The target was a GYD domain-containing protein from Chloroflexota.

Target sequence: MGFYMIQGRLSKEAFKAMASSDTDRREVVGKMLEQINGKLHGYYFAFGGNDIVAIIEGPDNVSVASVAIAVGSSGTVQNITTTPLLSYEEGIEAIRGANSVTYTPPGQ

Starting nanobody, numbered sequentially along the chain: QVQLQESGGGLVQPGGSLRLSCAASGDFKKKLMGGWYRQAPGHQRELVAVKFQDVFTNYTESVKGRFTISRDNARKMVYLQMNSLKPEDTAVYYCNAFVVVKTRGYEILDLYWGQGTQVTVSS

Folding the sequences together gives this model.
């Protein structure tokens, strides 16, 4: 199981579509994730370069990509990016693991 | 305006087979993903099988090797072939779909459910 940050932009038409839908977007996305043994942890509107940010949990990259492709093909969300996340504990483990990796830069 | 309708349920003996069908109708641009759920009396609705195009197919553990989900995109149909049926498979079976619908000036991905079909496995 892994955590991912999903970001995307909404067109003016996408905002109108969300406003006229009878279905909560969190419910739709949550059910899609459930079907791949995932979970929606948060769904936010954002300020800046992206309009939405979702924090999700999924079993593997292929399953998460399948959901991202499904959402993207709707035309509602544009320029979707998917960023795998590390927990704090995982991040610390990776940082400590770097001490045991030998790297010799070119020309040294 | 999208409607889903299940059919093919009924009474069957243990070890028997049934084929459920889910027909989608209405004005929609694309059906992306869908699955089968079931609900026994006194239990929550649970996922049975899901198919996303040719990329992803999954089954709940208790039906693996016995159930097969398939689809016919040209006919807007999804099927669930149920073999080696057991009494614990008794439930109302529901199909769902994630469908891109077009409303004047925009498209949206929405979730639709069927009304359910009863499957009863008993001697």

All structures and binding outcomes here are predictions from modelled complexes, not measurements.

Given M33S in CDR1 and F98V in CDR3, the nanobody was predicted to bind the target worse. Both swaps shrank hydrophobic side chains, but neither the start nor the mutant could be placed reliably on the target, so contacts offered no explanation. The starting design remained the incumbent, the best so far.

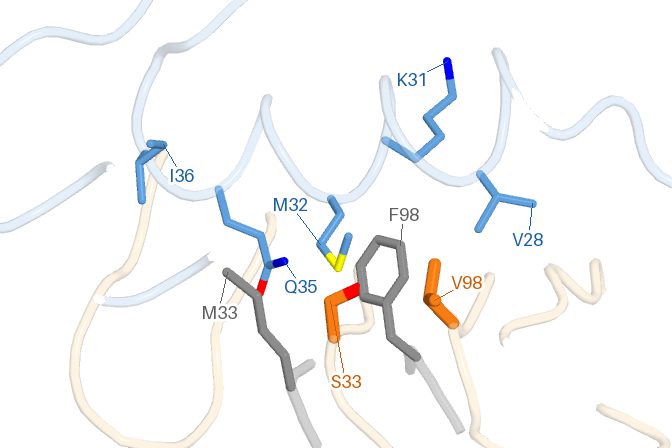
F98V and M33S near target V28, K31, M32 and Q35, with old side chains in gray, new ones in orange and target residues in blue. In every panel, a dashed line is a polar contact in that particular model; the text follows the consensus of the predictions, so the two can differ.

There was reason to expect that R104L and Y106A, both in CDR3, made binding stronger. The previously unplaced nanobody now had a credible pose, with A106 against target E13 and L104 grazing target E13, K16, A17 and S20. Shedding two long side chains may have let the loop approach this helix, though neither swap was tested alone. This mutant became the incumbent.

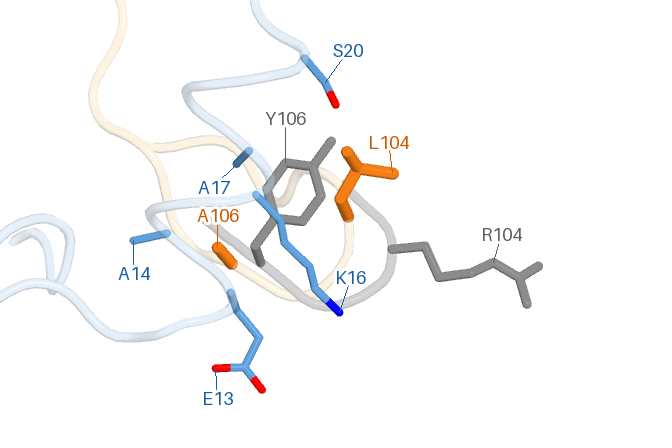
Y106A and R104L beside target E13, A14, K16, A17 and S20.

With E107N in CDR3, predicted affinity fell far below the incumbent's. E107 had made a backbone hydrogen bond to target T76, and the mutant had no dependable pose. Asparagine offers the same backbone groups, so that bond alone did not explain the drop.

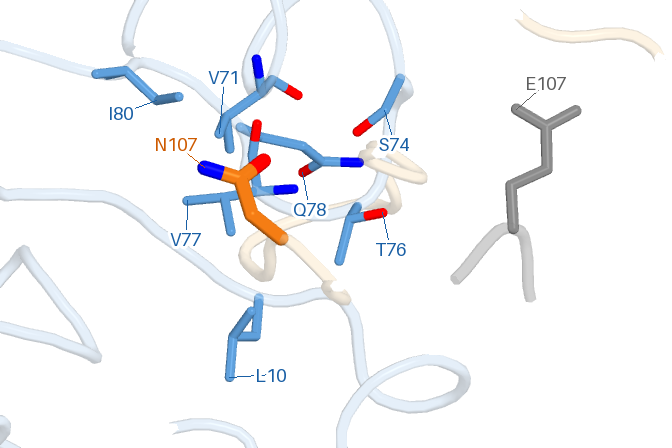
E107N, overlaid on the earlier pose, near target S74, T76 and Q78.

Given G35Y in CDR1 and A106V, I108Y and L111E in CDR3, the binder was expected to bind far worse. G35 had brushed target Q35, A106 had rested on target E13, I108 on A14 and A17, and L111 on V28 and K31. No convincing pose survived. Three swaps added bulk and the fourth put a charge beside a target valine, so crowding and lost hydrophobic contact were both plausible causes.

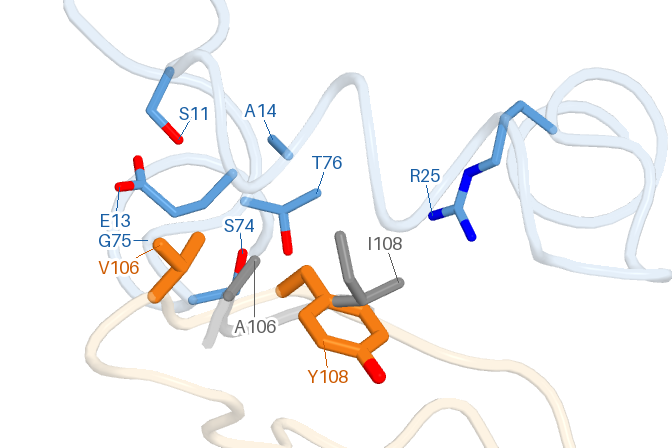
I108Y and A106V, overlaid on the earlier pose, near target E13, A14 and R25.

There was reason to expect that L111F on its own made binding much weaker. The leucine had fitted against target V28 and K31, whereas the phenylalanine mutant could not be placed with confidence. Both side chains are hydrophobic, which suggested that shape mattered here and a rigid ring was a poor substitute.

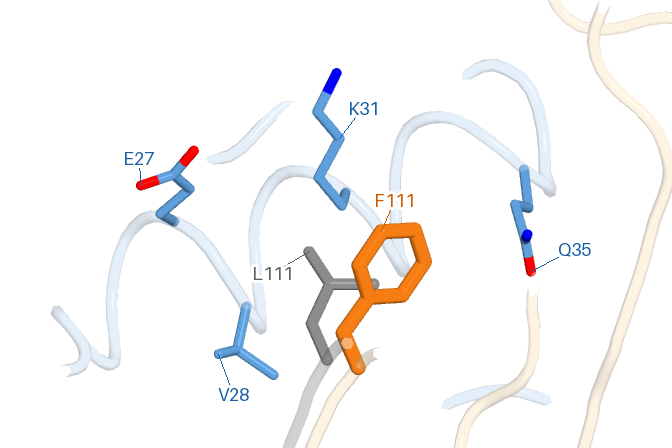
L111F among target E27, V28, K31 and Q35.

Next came F52T in CDR2 with N96Y, F98M and I108T in CDR3, and modelled affinity dropped steeply. F52 had lain against target S66 and A70, N96 had hydrogen-bonded to Q35, F98 had covered V28, K31, M32 and Q35, and I108 had met A14 and A17. The pose became uncertain, and with so much of the interface altered, no single swap could be blamed.

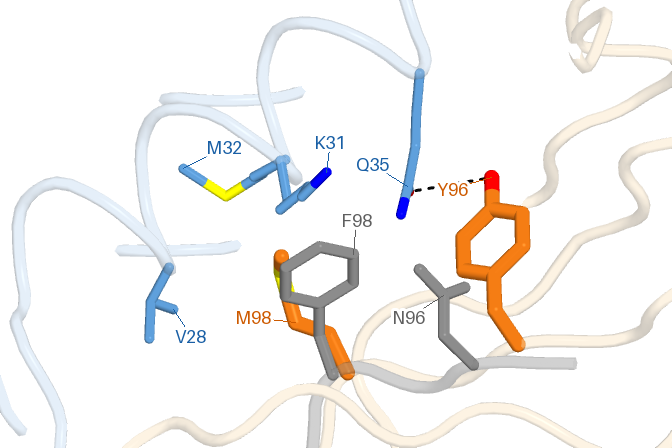
F98M and N96Y near target V28, K31, M32 and Q35.

Given F56K in CDR2 and T103L, E107N and D110E in CDR3, the nanobody was predicted to bind better. E110 kept the salt bridge that D110 had made with target R25 and added a hydrogen bond and close contact with T23, perhaps thanks to its longer reach. N107 traded the bond to target T76 for one to the backbone of S74, and nestled against G75. L103 sat on target A17, as the threonine had. Where F56 had leaned on target I36, K56 only skimmed I36, P59, D60 and S63. Elsewhere, binder F52 gained target V67 and binder L109 gained V28, while binder L47 lost Q35.

All four swaps entered the incumbent, with no way to divide the credit. They included E107N, which had fared so badly alone, so its effect apparently depended on the other swaps.

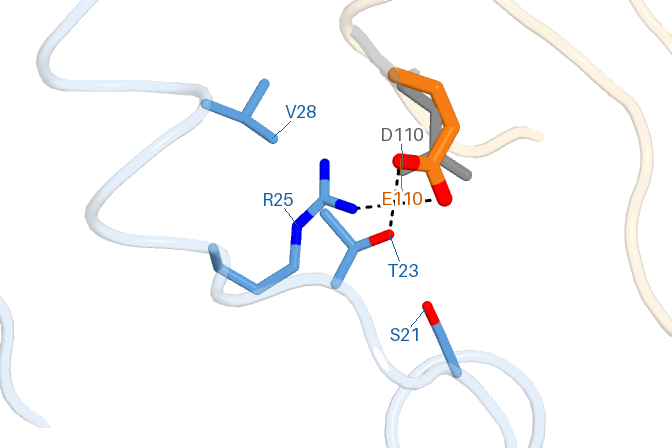
D110E beside target S21, T23, R25 and V28.

There was reason to expect that F52V in CDR2 left binding about the same. The phenylalanine had contacted target I36, S66 and V67, while the valine kept just a light touch on I36. The ring's contacts therefore seemed to contribute little. The incumbent kept F52.

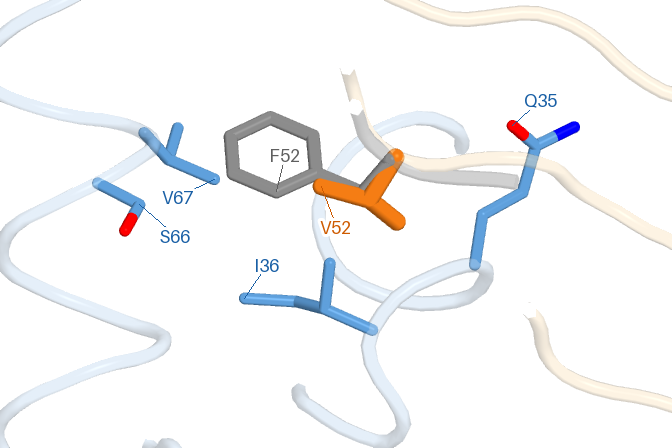
F52V near target Q35, I36, S66 and V67.

With F98I in CDR3, predicted affinity rose above the incumbent's. The ring had spanned target V28, K31, M32 and Q35, and isoleucine met only K31 and M32. Around it, binder G34 gained a backbone hydrogen bond to target Q35, framework residue Y37 came against E34, and N107 against T76. Binder K30 and Y37 lost hydrogen bonds to target S73 and Q35 respectively, and binder V100 eased away from S74. The smaller hydrophobic side chain may have let the nanobody settle better against the helix bearing Q35. F98I was carried forward.

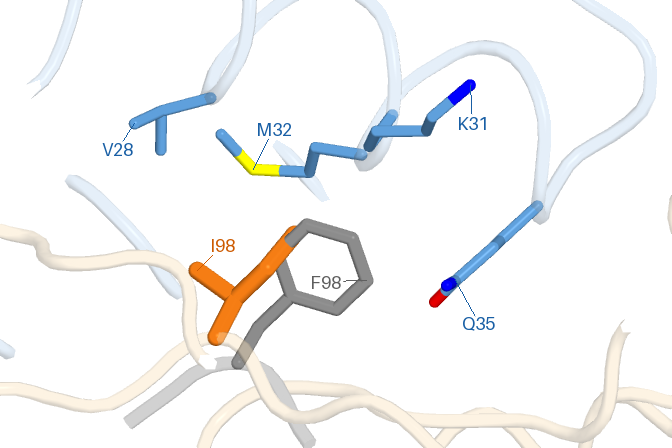
F98I against target V28, K31, M32 and Q35.

Given N96F, N107D, L109N and E110N, all in CDR3, the binder was expected to bind much worse, and its pose became unreliable. N96 had hydrogen-bonded to target Q35, and N107 to the backbone of S74. L109 had lain on target V28 and T76, with a backbone hydrogen bond to R25. E110 had paired with R25 and hydrogen-bonded to S21 and T23. Phenylalanine cannot replace the bond from N96, and asparagine offers neither leucine's greasy surface nor glutamate's charge, so several losses may have combined.

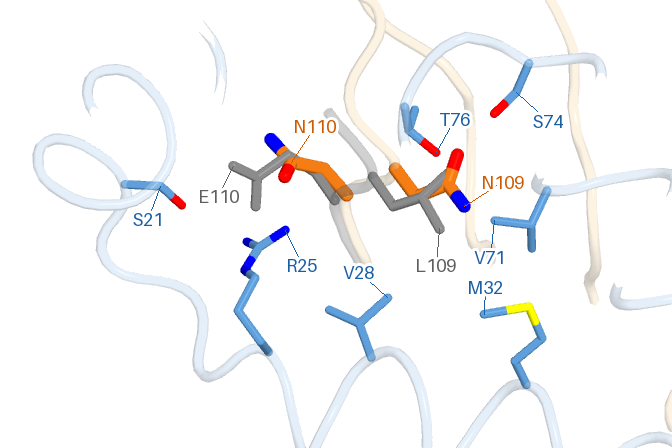
L109N and E110N, overlaid on the earlier pose, near target S21, R25, V28 and T76.

There was reason to expect that Q53L in CDR2 made binding weaker. Glutamine had only grazed target A70, while leucine pressed against both S66 and A70. However, the backbone hydrogen bond between binder G34 and target Q35 disappeared. The added contact may have nudged the nanobody out of a better position.

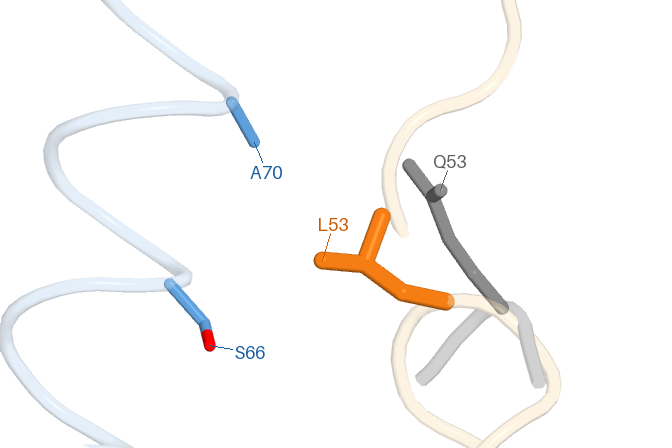
Q53L beside target S66 and A70.

With V100T in CDR3, computed affinity fell below the incumbent's. Valine and threonine are similar in shape, and both lightly touched target S74 and T76. The new hydroxyl found no hydrogen bond to the target, and binder G34 again lost its bond to target Q35. That loss may have contributed, though the local contacts explained little.

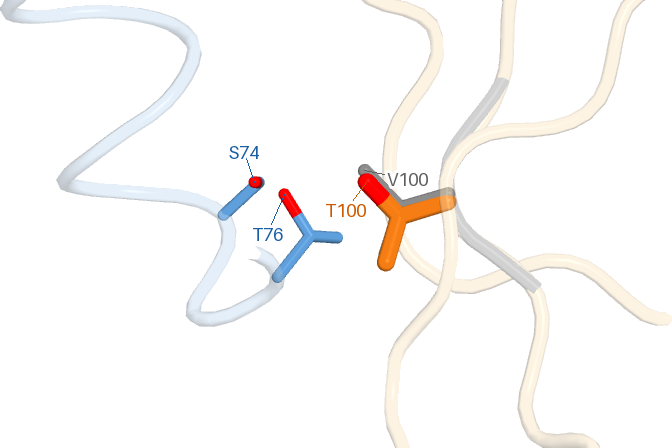
V100T beside target S74 and T76.

Given F52S and K56H in CDR2 and L109Q and L111V in CDR3, the nanobody was predicted to bind far worse, with no trustworthy pose. In the incumbent's model, K56 had by now formed a salt bridge with target D60 and a hydrogen bond to S63, which a shorter, mostly neutral histidine would struggle to keep. F52 had met target S66 and V67, L109 had met V28 and T76, and L111 had met E27 and K31. Smaller or more polar replacements probably thinned these contacts, but their separate effects were unknown.

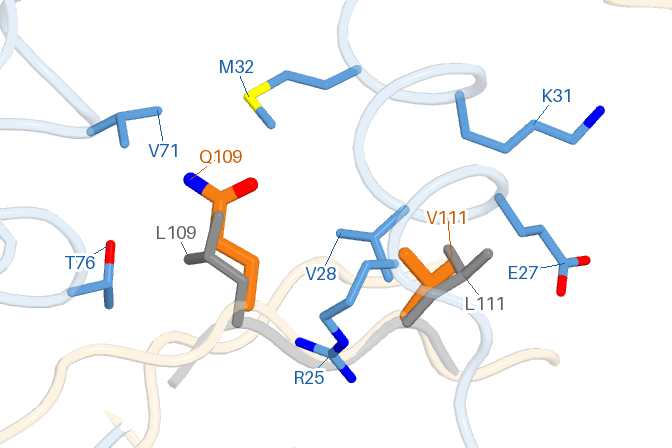
L109Q and L111V, overlaid on the earlier pose, near target E27, V28, K31 and T76.

There was reason to expect that V55L in CDR2, with V100M, N107K and L111I in CDR3, made binding much weaker. V55 had skimmed target S66, and V100 had skimmed S74 and T76. N107 had bonded to the backbone of target S74, and L111 had rested on E27 and K31. The mutant found no convincing placement. Longer side chains at 100 and 107 may have crowded the target around S74, though the other swaps could also have been responsible.

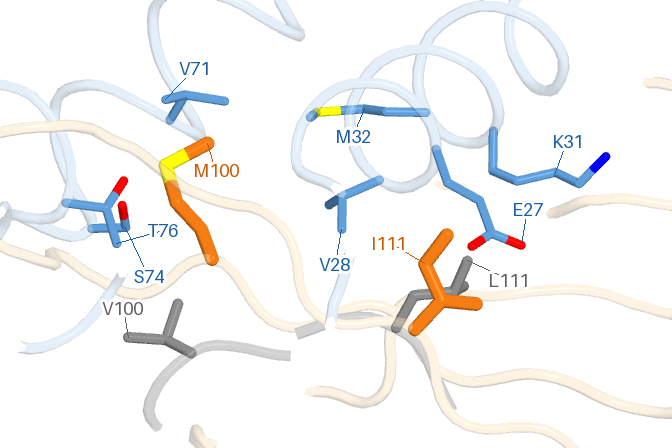
L111I and V100M, overlaid on the earlier pose, near target E27, K31, S74 and T76.

With N96R, L103V, L104F and G105S in CDR3, modelled affinity was sharply lowered and the pose was left in doubt. N96 had hydrogen-bonded to target Q35 and L103 had lain on A17, while L104 and G105 had only brushed the helix around E13. Arginine may have been too long for the Q35 site, or losing glycine may have restricted the loop's turn. The combined mutant could not distinguish these ideas.

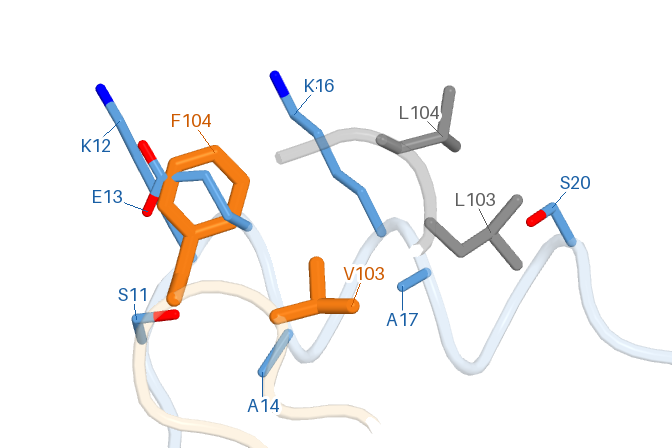
L104F and L103V, overlaid on the earlier pose, near target E13, K16, A17 and S20.

Given E110S alone in CDR3, the binder was expected to bind far worse. The glutamate had formed a salt bridge with target R25 and hydrogen bonds with S21 and T23, and without it no reliable pose emerged. Serine is short and uncharged, whereas both aspartate and glutamate had paired with R25, suggesting that an acid here helped anchor the loop.

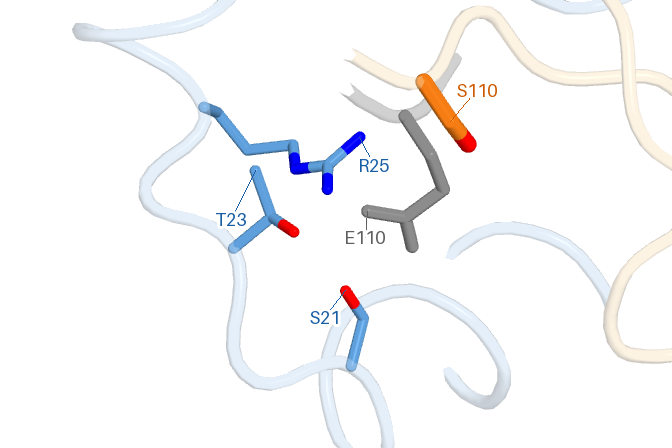
E110S, overlaid on the earlier pose, near target S21, T23 and R25.

The best design overall was the incumbent carrying F56K, F98I, T103L, R104L, Y106A, E107N and D110E. It was predicted to bind far better than the start, although its modelled interface was only moderately certain.

Final sequence: QVQLQESGGGLVQPGGSLRLSCAASGDFKKKLMGGWYRQAPGHQRELVAVKFQDVKTNYTESVKGRFTISRDNARKMVYLQMNSLKPEDTAVYYCNAIVVVKLLGANILELYWGQGTQVTVSS

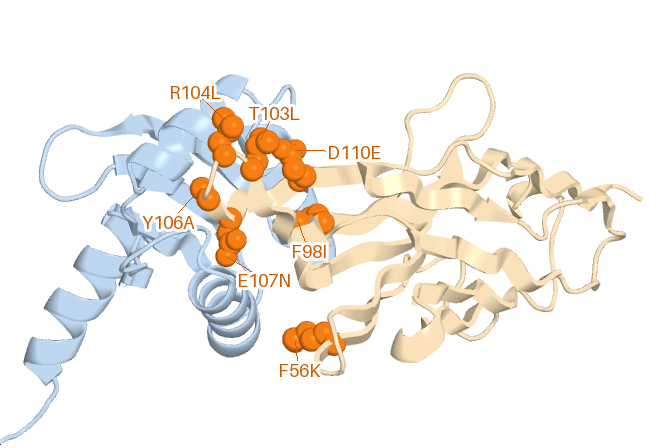
The final complex, with the target in pale blue, the binder in pale orange and side chains that differ from the start as orange spheres.

For this target, the predictions favored an interface carried mainly by CDR3. Single swaps gave the clearest guidance: an acid at binder 110 facing target R25, leucine over phenylalanine at 111 beside K31, isoleucine over phenylalanine at 98 against K31 and M32, and valine over threonine at 100.

Other preferences rested on contacts and grouped swaps, and were less certain. On the target's helix around E13 and A17, the favored design placed a small alanine at binder 106 and aliphatic side chains at 103, 104 and 108. It used leucine at 109 against target V28, asparagine at 96 for Q35, and lysine at 56 for D60. Asparagine at 107, bonded to target S74, was favored only alongside its companion swaps, and binder 52 tolerated valine in place of its ring.

The predictions argued against removing the charge at 110, placing a ring at 111, or putting leucine at 53. They also favored keeping the backbone hydrogen bond from binder G34 to target Q35, which appeared with one predicted gain and vanished with two predicted losses.